A nanobody against the 10 kDa chaperonin

The starting design was a nanobody, modelled with all three CDR loops against the strands and loops of a 10 kDa chaperonin from the Terrabacteria group.

Target: MIKPINDYVLLEEVMQETTTKSGIIVNTEEEPEDNIGLVVAVSDSVKNIKVNDKVIFESYHTKKVKHDGKEYLMISEKDILGIIE

Starting nanobody: QVQLVESGGGSVQAGGSLRLSCAASGSVSSLRVMGWFRQAPGKEREGVAALIVSTGATYYANSVKGRFTVSLDNAKNTVYLQMNSLKPEDTALYYCAAATKLYNNYLNPERYDYWGQGTQVTVSA

Co-folded model of the target and the binder:
Amino acid sequence: MIKPINDYVLLEEVMQETTTKSGIIVNTEEEPEDNIGLVVAVSDSVKNIKVNDKVIFESYHTKKVKHDGKEYLMISEKDILGIIE
Amino acid sequence: QVQLVESGGGSVQAGGSLRLSCAASGSVSSLRVMGWFRQAPGKEREGVAALIVSTGATYYANSVKGRFTVSLDNAKNTVYLQMNSLKPEDTALYYCAAATKLYNNYLNPERYDYWGQGTQVTVSA
């Protein structure tokens, strides 16, 4: 597991359900929700964001990281725009 | 590809307990969510419990909260469903399922990519 440092946060992308007029979305690659992530880990210095929070983030400043065959996003806390409650 | 194999089903009297297991094999590193579903005769398949692999967070149907516990053993790639205080209405074929993507509703069967064959749970009064 990656442990973020320096106010970084580790995220996984959250996908948005889309419905076509045909009503079929099975086996369709869905686009990520517009900058929604699930918090997987936080650096010790991050105080306002917790594991399992869903957040809105600025995607332009994300770093894609692969670890143990999984893709994650790393981003500084300052580029997280909000927590979805 | 991922294969899911359930075990641990059986018959029990009301108030009893069972523990279901689901062993995952194949491309298991791609899995994001593990879930348990059930289907009683003449009814639609319904979500029972789910676990997010990366965070360990768990979600439960209201009908099983406080009675069922989902857990994951990462070393064995095995998800469990501990079922306590069983009721006759828990009688169903129980399915293990897995998803490679995160969505907002973890108990929606349409979002799961892989399914086991199911294991029967029967609870007698």

Numbering runs sequentially along each chain, not by an antibody scheme. CDR1 lay against the target's Glu12 and Lys70, CDR2 covered its Leu38, Val40 and Asn52, and CDR3 followed its Met15 to Glu17 and reached its Lys54. Both the structures and the effects of each sequence change were inferred by computation, not measured. Every round made substitutions in the incumbent, the best nanobody so far, and was judged against it.

Round one was S29L + S54M. Ser29 grazed the target's Asp68 to Lys70, while Ser54 hydrogen-bonded to its Glu12 and rested against its Val40. Incorporating the pair was predicted to reduce affinity. Met54 reached the target's Met1 and Tyr72 but gave up the Glu12 bond, and the binder's Leu31 lost its backbone bond to the target's Lys70. The added bulk may have displaced CDR1.

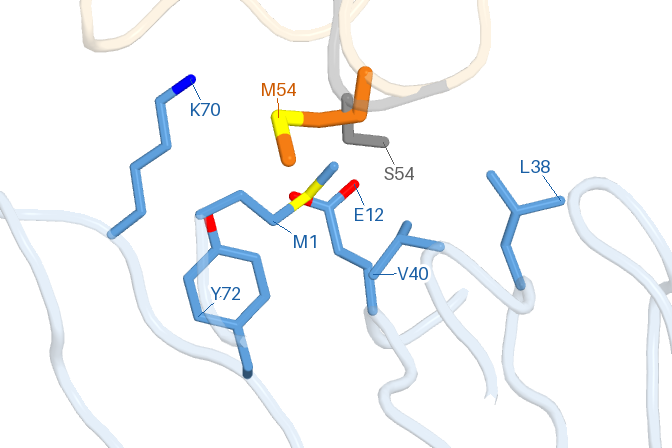
S54M near the target's Glu12, Val40 and Tyr72, with the old side chain gray, the new one orange and target residues blue. Each close-up shows one of several predicted models, with close polar atoms joined by dashes; the text counts only contacts that most of the models share.

Round two tried S29L + Y106G, where Tyr106 had only brushed the target's Lys54. As a result, predicted affinity decreased. Leu29 found little to touch and Gly106 had no steady partner, although the binder's Arg32 gained a bond to the backbone of the target's Glu71. Leu29, common to both losses, was a suspect.

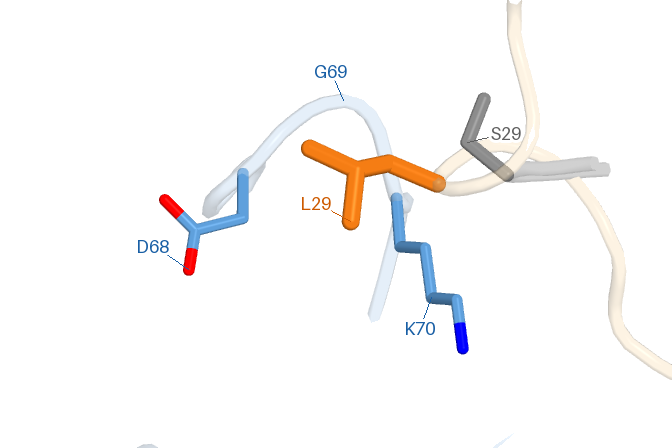
S29L beside the target's Asp68, Gly69 and Lys70.

Round three combined S30R + S54A + Y106H. Ser30 had no steady contact, Ser54 met the target's Glu12 and Val40, and Tyr106 skimmed its Lys54. The computed effect on binding was an improvement, and this became the incumbent. Ala54 kept only the Val40 contact, and the other new side chains touched little. However, the binder's Ser29 and Arg32 now bonded to the backbone of the target's Asp68 and Glu71, and the binder's Thr55 reached Val40 too. The loops may have seated better, though no single substitution could be credited.

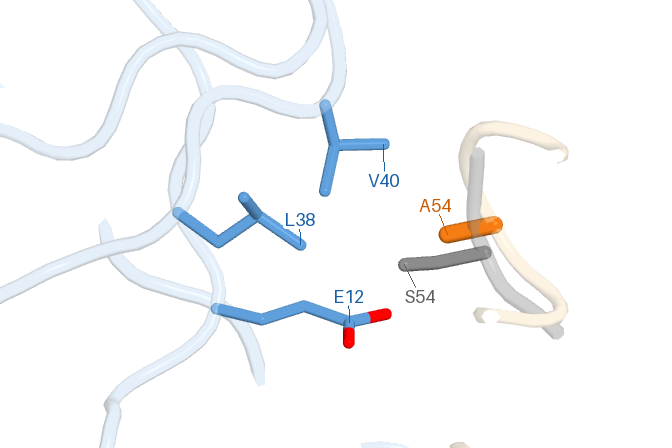
S54A near the target's Glu12, Leu38 and Val40.

Round four made I52L + A54P. Ile52 scarcely reached the target's Leu38, and Ala54 sat against its Val40. The pair amounted to a predicted downgrade. Leu52 engaged Leu38, but Pro54 shifted toward the target's Glu12, and CDR1 lost bonds to the target's Asp68 and Lys70. Proline's rigid ring may have disturbed the fit.

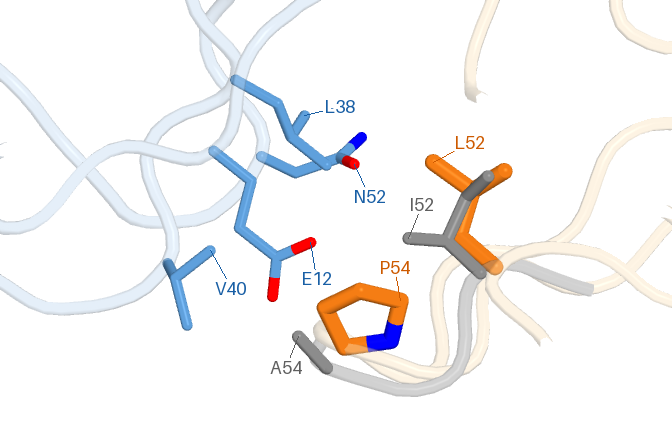
A54P + I52L among the target's Glu12, Leu38, Val40 and Asn52.

Round five was R32K + N104D. Arg32 formed a salt bridge with the target's Glu12, leaned on its Lys70 and bonded to its Glu71 backbone; Asn104 hydrogen-bonded to its Lys54. In silico, affinity declined. Asp104 made a salt bridge with Lys54, but Lys32 merely rested against Glu12. Keeping the positive charge had not preserved arginine's contacts, which probably outweighed the new bridge.

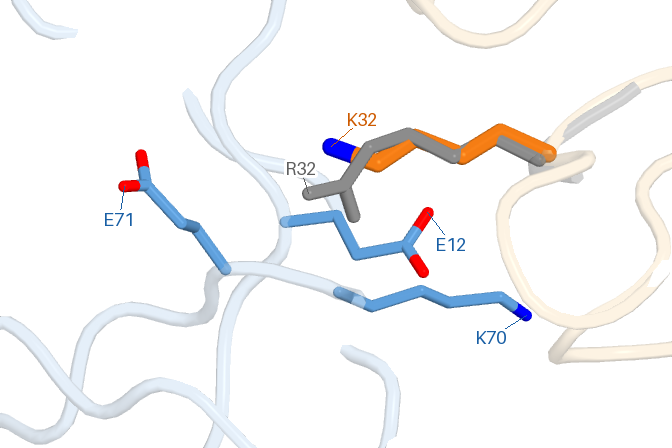
R32K beside the target's Glu12, Lys70 and Glu71.

Round six introduced L102K + R111N. Leu102 lay against the target's Glu12 and Leu38 and paired backbone to backbone with its Met15, while Arg111 formed a salt bridge with its Glu17. These substitutions were expected to cut affinity sharply. The nanobody could no longer be placed reliably, so there were no new contacts to read. Putting a charge against the greasy Leu38 was a plausible cause.

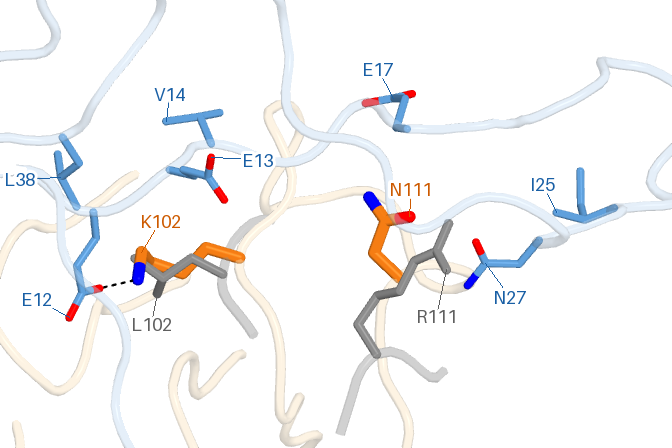
L102K + R111N near the target's Val14, Glu17 and Leu38.

Round seven paired R32Y + I52L. Arg32 engaged the target's Glu12, Lys70 and Glu71, and Ile52 just grazed its Leu38. Predicted affinity increased, and the pair was carried forward. Tyr32 gave up the salt bridge but kept the packing and the Glu71 backbone bond, Leu52 settled against Leu38, and the binder's His106 bonded to the target's Lys54. A long, neutral aromatic may suit a spot flanked by opposite charges, though Leu52 could share the credit.

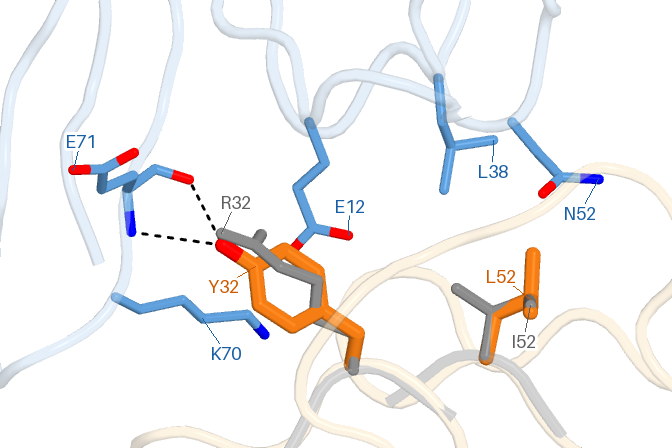
R32Y + I52L with the target's Glu12, Leu38, Lys70 and Glu71.

Round eight tried R30G + Y32K + Y103L. Arg30 skimmed the target's Gly69 and Lys70, Tyr32 spanned its Glu12, Lys70 and Glu71, and Tyr103 lay along its Met15 to Glu17. The modelled effect was a large reduction in binding. No trustworthy arrangement emerged; removing both tyrosines probably stripped too much packing surface.

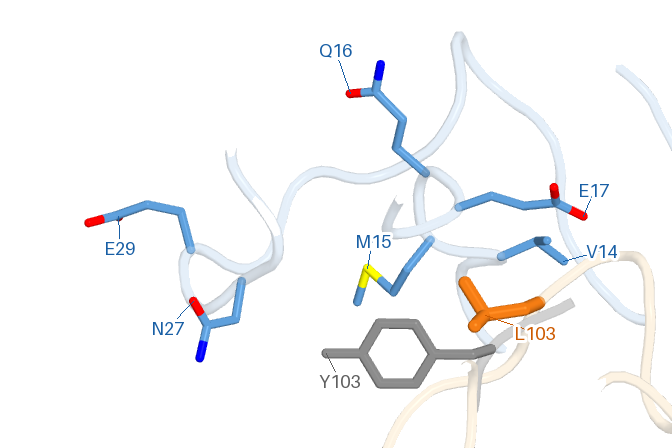
Y103L beside the target's Met15, Gln16 and Glu17.

Round nine made R30T + N105H + N108L. Arg30 lightly touched the target's Gly69 and Lys70, as both asparagines did its Glu17. The combination was neutral for predicted binding, and the incumbent stayed. Thr30 met Gly69, His105 made a backbone bond to Glu17, Leu108 had no steady partner, and the binder's His106 lost its bond. These positions appeared peripheral.

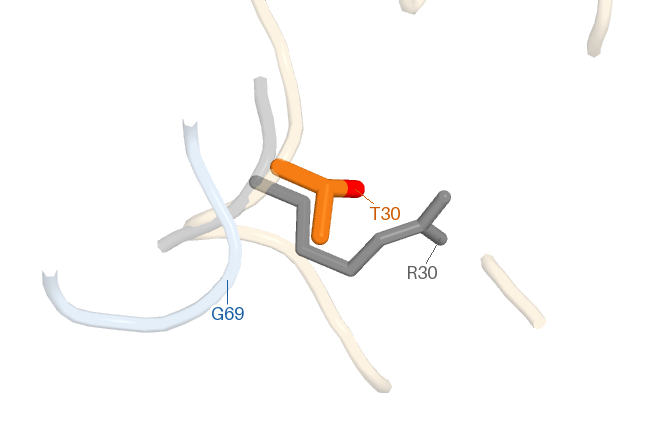
R30T next to the target's Gly69.

Round ten was S29T + Y32H. Ser29 bonded to the backbone of the target's Asp68, and Tyr32 to that of its Glu71. Computed affinity fell far below the incumbent's. Thr29 kept its bond and His32 gained one to the target's Glu12, but the Glu71 link vanished, as did the contact between the binder's Leu102 and the target's Val14. Histidine was perhaps too short to do tyrosine's job.

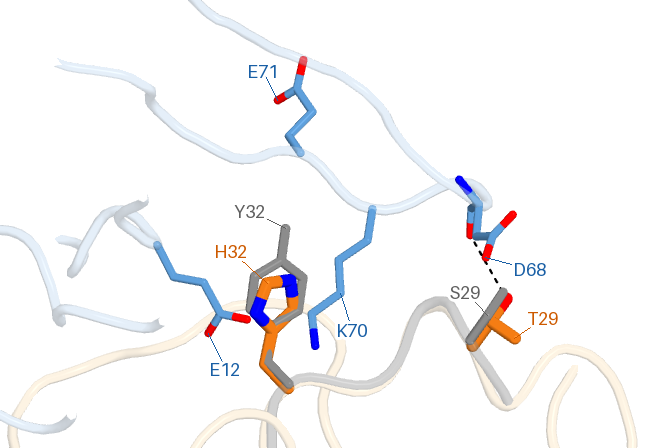
Y32H + S29T near the target's Glu12, Asp68, Lys70 and Glu71.

Round eleven introduced T55S + A57S. Thr55 nestled among the target's Leu38, Val40 and Val51 and hydrogen-bonded to its Asn52, which Ala57 grazed. The pair was predicted to weaken binding greatly. Ser55 kept the bond and Ser57 moved against Asn52, but the hydrophobic contacts disappeared. Threonine's methyl group was the likely missing piece.

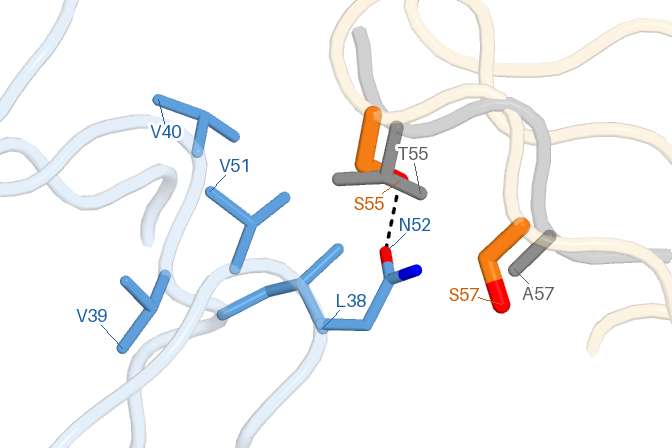
T55S + A57S by the target's Leu38, Val40, Val51 and Asn52.

Round twelve tested A54M + K101T, at residues resting against the target's Val40 and Met15 respectively. Expected affinity decreased. Thr101 still met Met15, and Met54 added the target's Met1 and Glu12. As in round one, methionine touched more without evident benefit, suggesting that this position preferred a small residue.

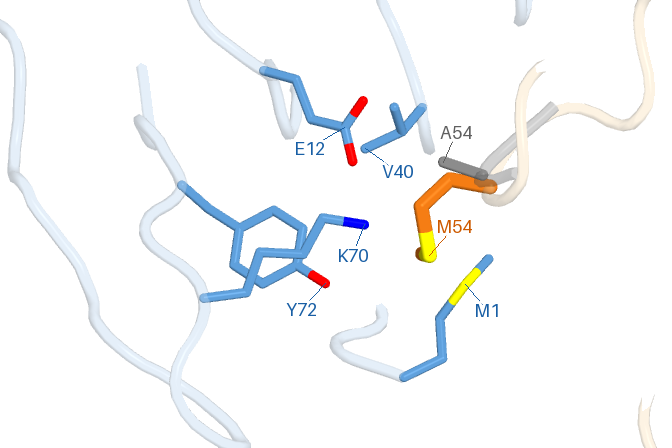
A54M among the target's Met1, Glu12, Val40 and Tyr72.

Round thirteen was R30Q + R111L. Arg30 brushed the target's Gly69 and Lys70, and Arg111 held the salt bridge to its Glu17. The predicted effect on binding was neutral, so neither was kept. Gln30 stayed marginal and Leu111 lay against Glu17. The bridge seemed dispensable, pointing to Lys102 as the likelier culprit in round six.

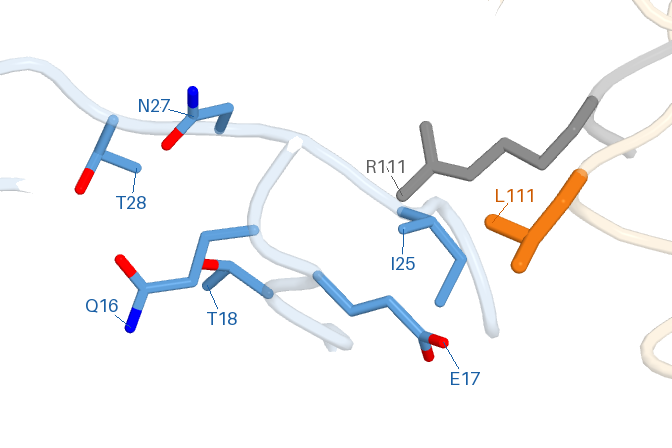
R111L near the target's Gln16, Glu17 and Ile25.

Round fourteen combined Y59G + Y103H + N105W. Tyr59 skimmed the target's Asn52 and Lys54, Tyr103 covered its Met15 to Glu17, and Asn105 grazed that glutamate. This was a severe downgrade to modelled binding. The complex became too uncertain to interpret, as it had when Tyr103 was last replaced, although other substitutions accompanied it both times.

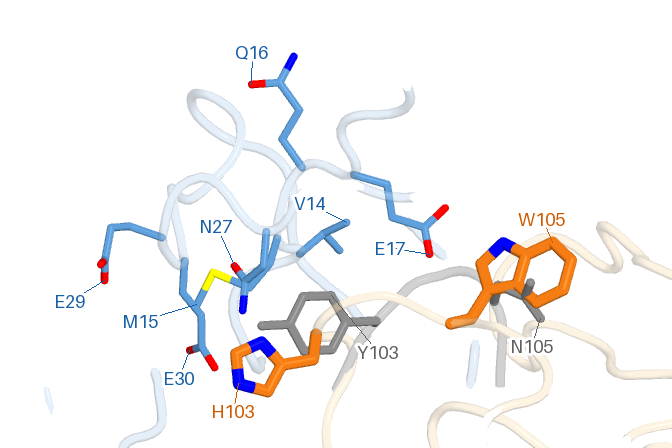
Y103H + N105W near the target's Met15, Gln16 and Glu17.

Round fifteen made L31F + A54S. Leu31 bonded through its backbone to the target's Lys70, and Ala54 touched its Val40. In silico, affinity improved, giving a new incumbent. Phe31 kept the backbone bond, the restored Ser54 bonded to the target's Glu12 and Lys70, and the binder's Ser29 gained a backbone bond to that lysine. A small hydroxyl plausibly linked the opposite charges; the contacts did not explain any contribution from the phenyl ring.

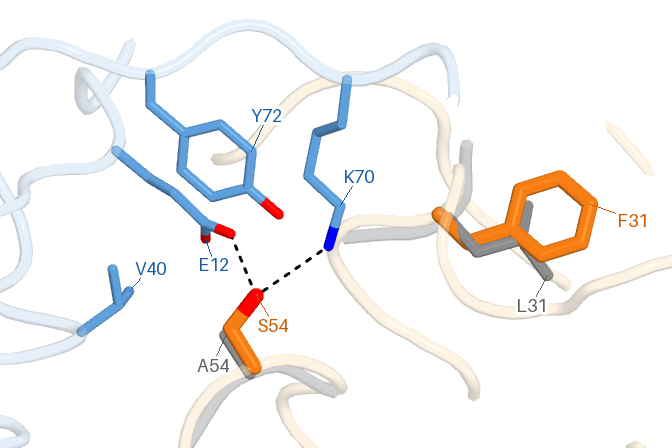
A54S + L31F near the target's Glu12, Val40, Lys70 and Tyr72.

Round sixteen tried Y32R + L52I + N104R. Tyr32 lay against the target's Glu12 and Lys70, Leu52 against its Leu38, and Asn104 bonded to its Lys54. The trio was predicted to reduce affinity steeply. Arg32 regained its salt bridge, but Ile52 withdrew from Leu38, Arg104 lost the Lys54 bond, and the binder's Ser29 and Ser54 released the target's Lys70. Positive charges near both lysines may have loosened the fit.

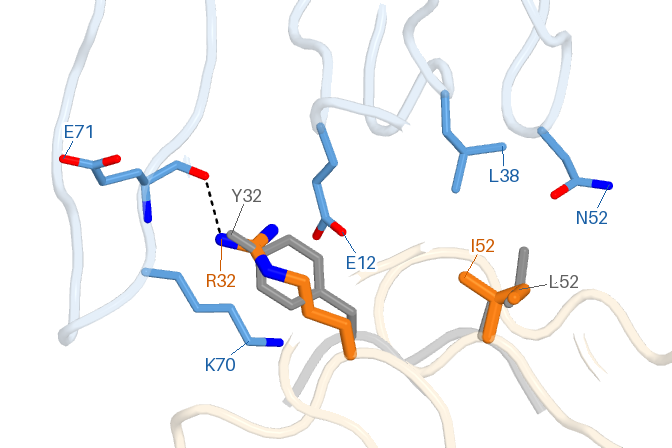
Y32R + L52I with the target's Glu12, Leu38, Lys70 and Glu71.

Round seventeen was S29M + L102F. Ser29 made a backbone bond to the target's Lys70, while Leu102 touched its Val14 and Leu38 and paired with its Met15. Computed affinity dropped substantially. Both replacements kept those contacts, which therefore left the loss unexplained; crowding was one possibility.

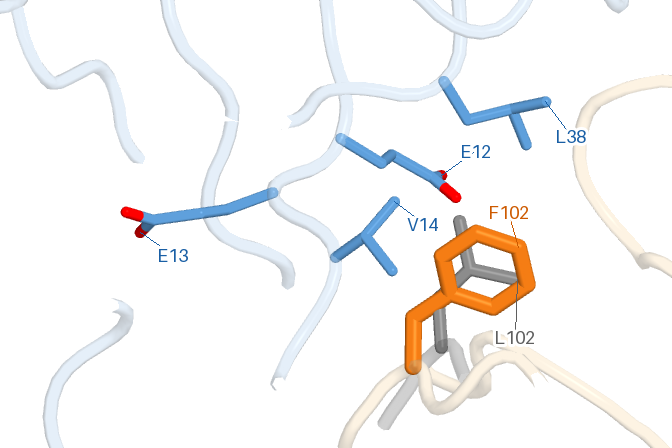
L102F beside the target's Val14 and Leu38.

The best design was thus the one from round fifteen, carrying S30R + L31F + R32Y + I52L + Y106H. It had a confidently modelled interface and was predicted to bind far better than the start.

Final nanobody: QVQLVESGGGSVQAGGSLRLSCAASGSVSRFYVMGWFRQAPGKEREGVAALLVSTGATYYANSVKGRFTVSLDNAKNTVYLQMNSLKPEDTALYYCAAATKLYNNHLNPERYDYWGQGTQVTVSA

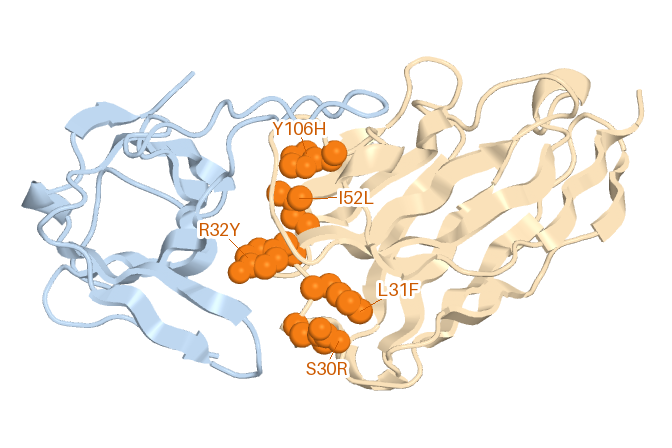
The final complex, with the target pale blue, the binder pale orange and side chains that differ from the start as orange spheres.

What did this target want? Around its Glu12, Lys70 and Glu71, the predictions favored tyrosine at binder position 32, a small residue such as serine at 54, and backbone bonds from Ser29 and Phe31. On its hydrophobic patch around Leu38 and Val40, they favored the binder's Leu52 and Thr55. In CDR3, they favored Leu102 against the target's Val14 and Leu38, Tyr103 along its Met15 to Glu17, and Asn104 facing its Lys54. Binder positions 30, 105, 108 and 111 tolerated some change.

Because substitutions came in groups, the warnings remained inferences. The predictions argued against larger residues at binder position 29, lysine or histidine at 32, methionine or proline at 54, serine at 55, charge or extra bulk at 102, smaller residues at 103 and charge at 104. Overall, they favored close packing and backbone hydrogen bonds over additional salt bridges.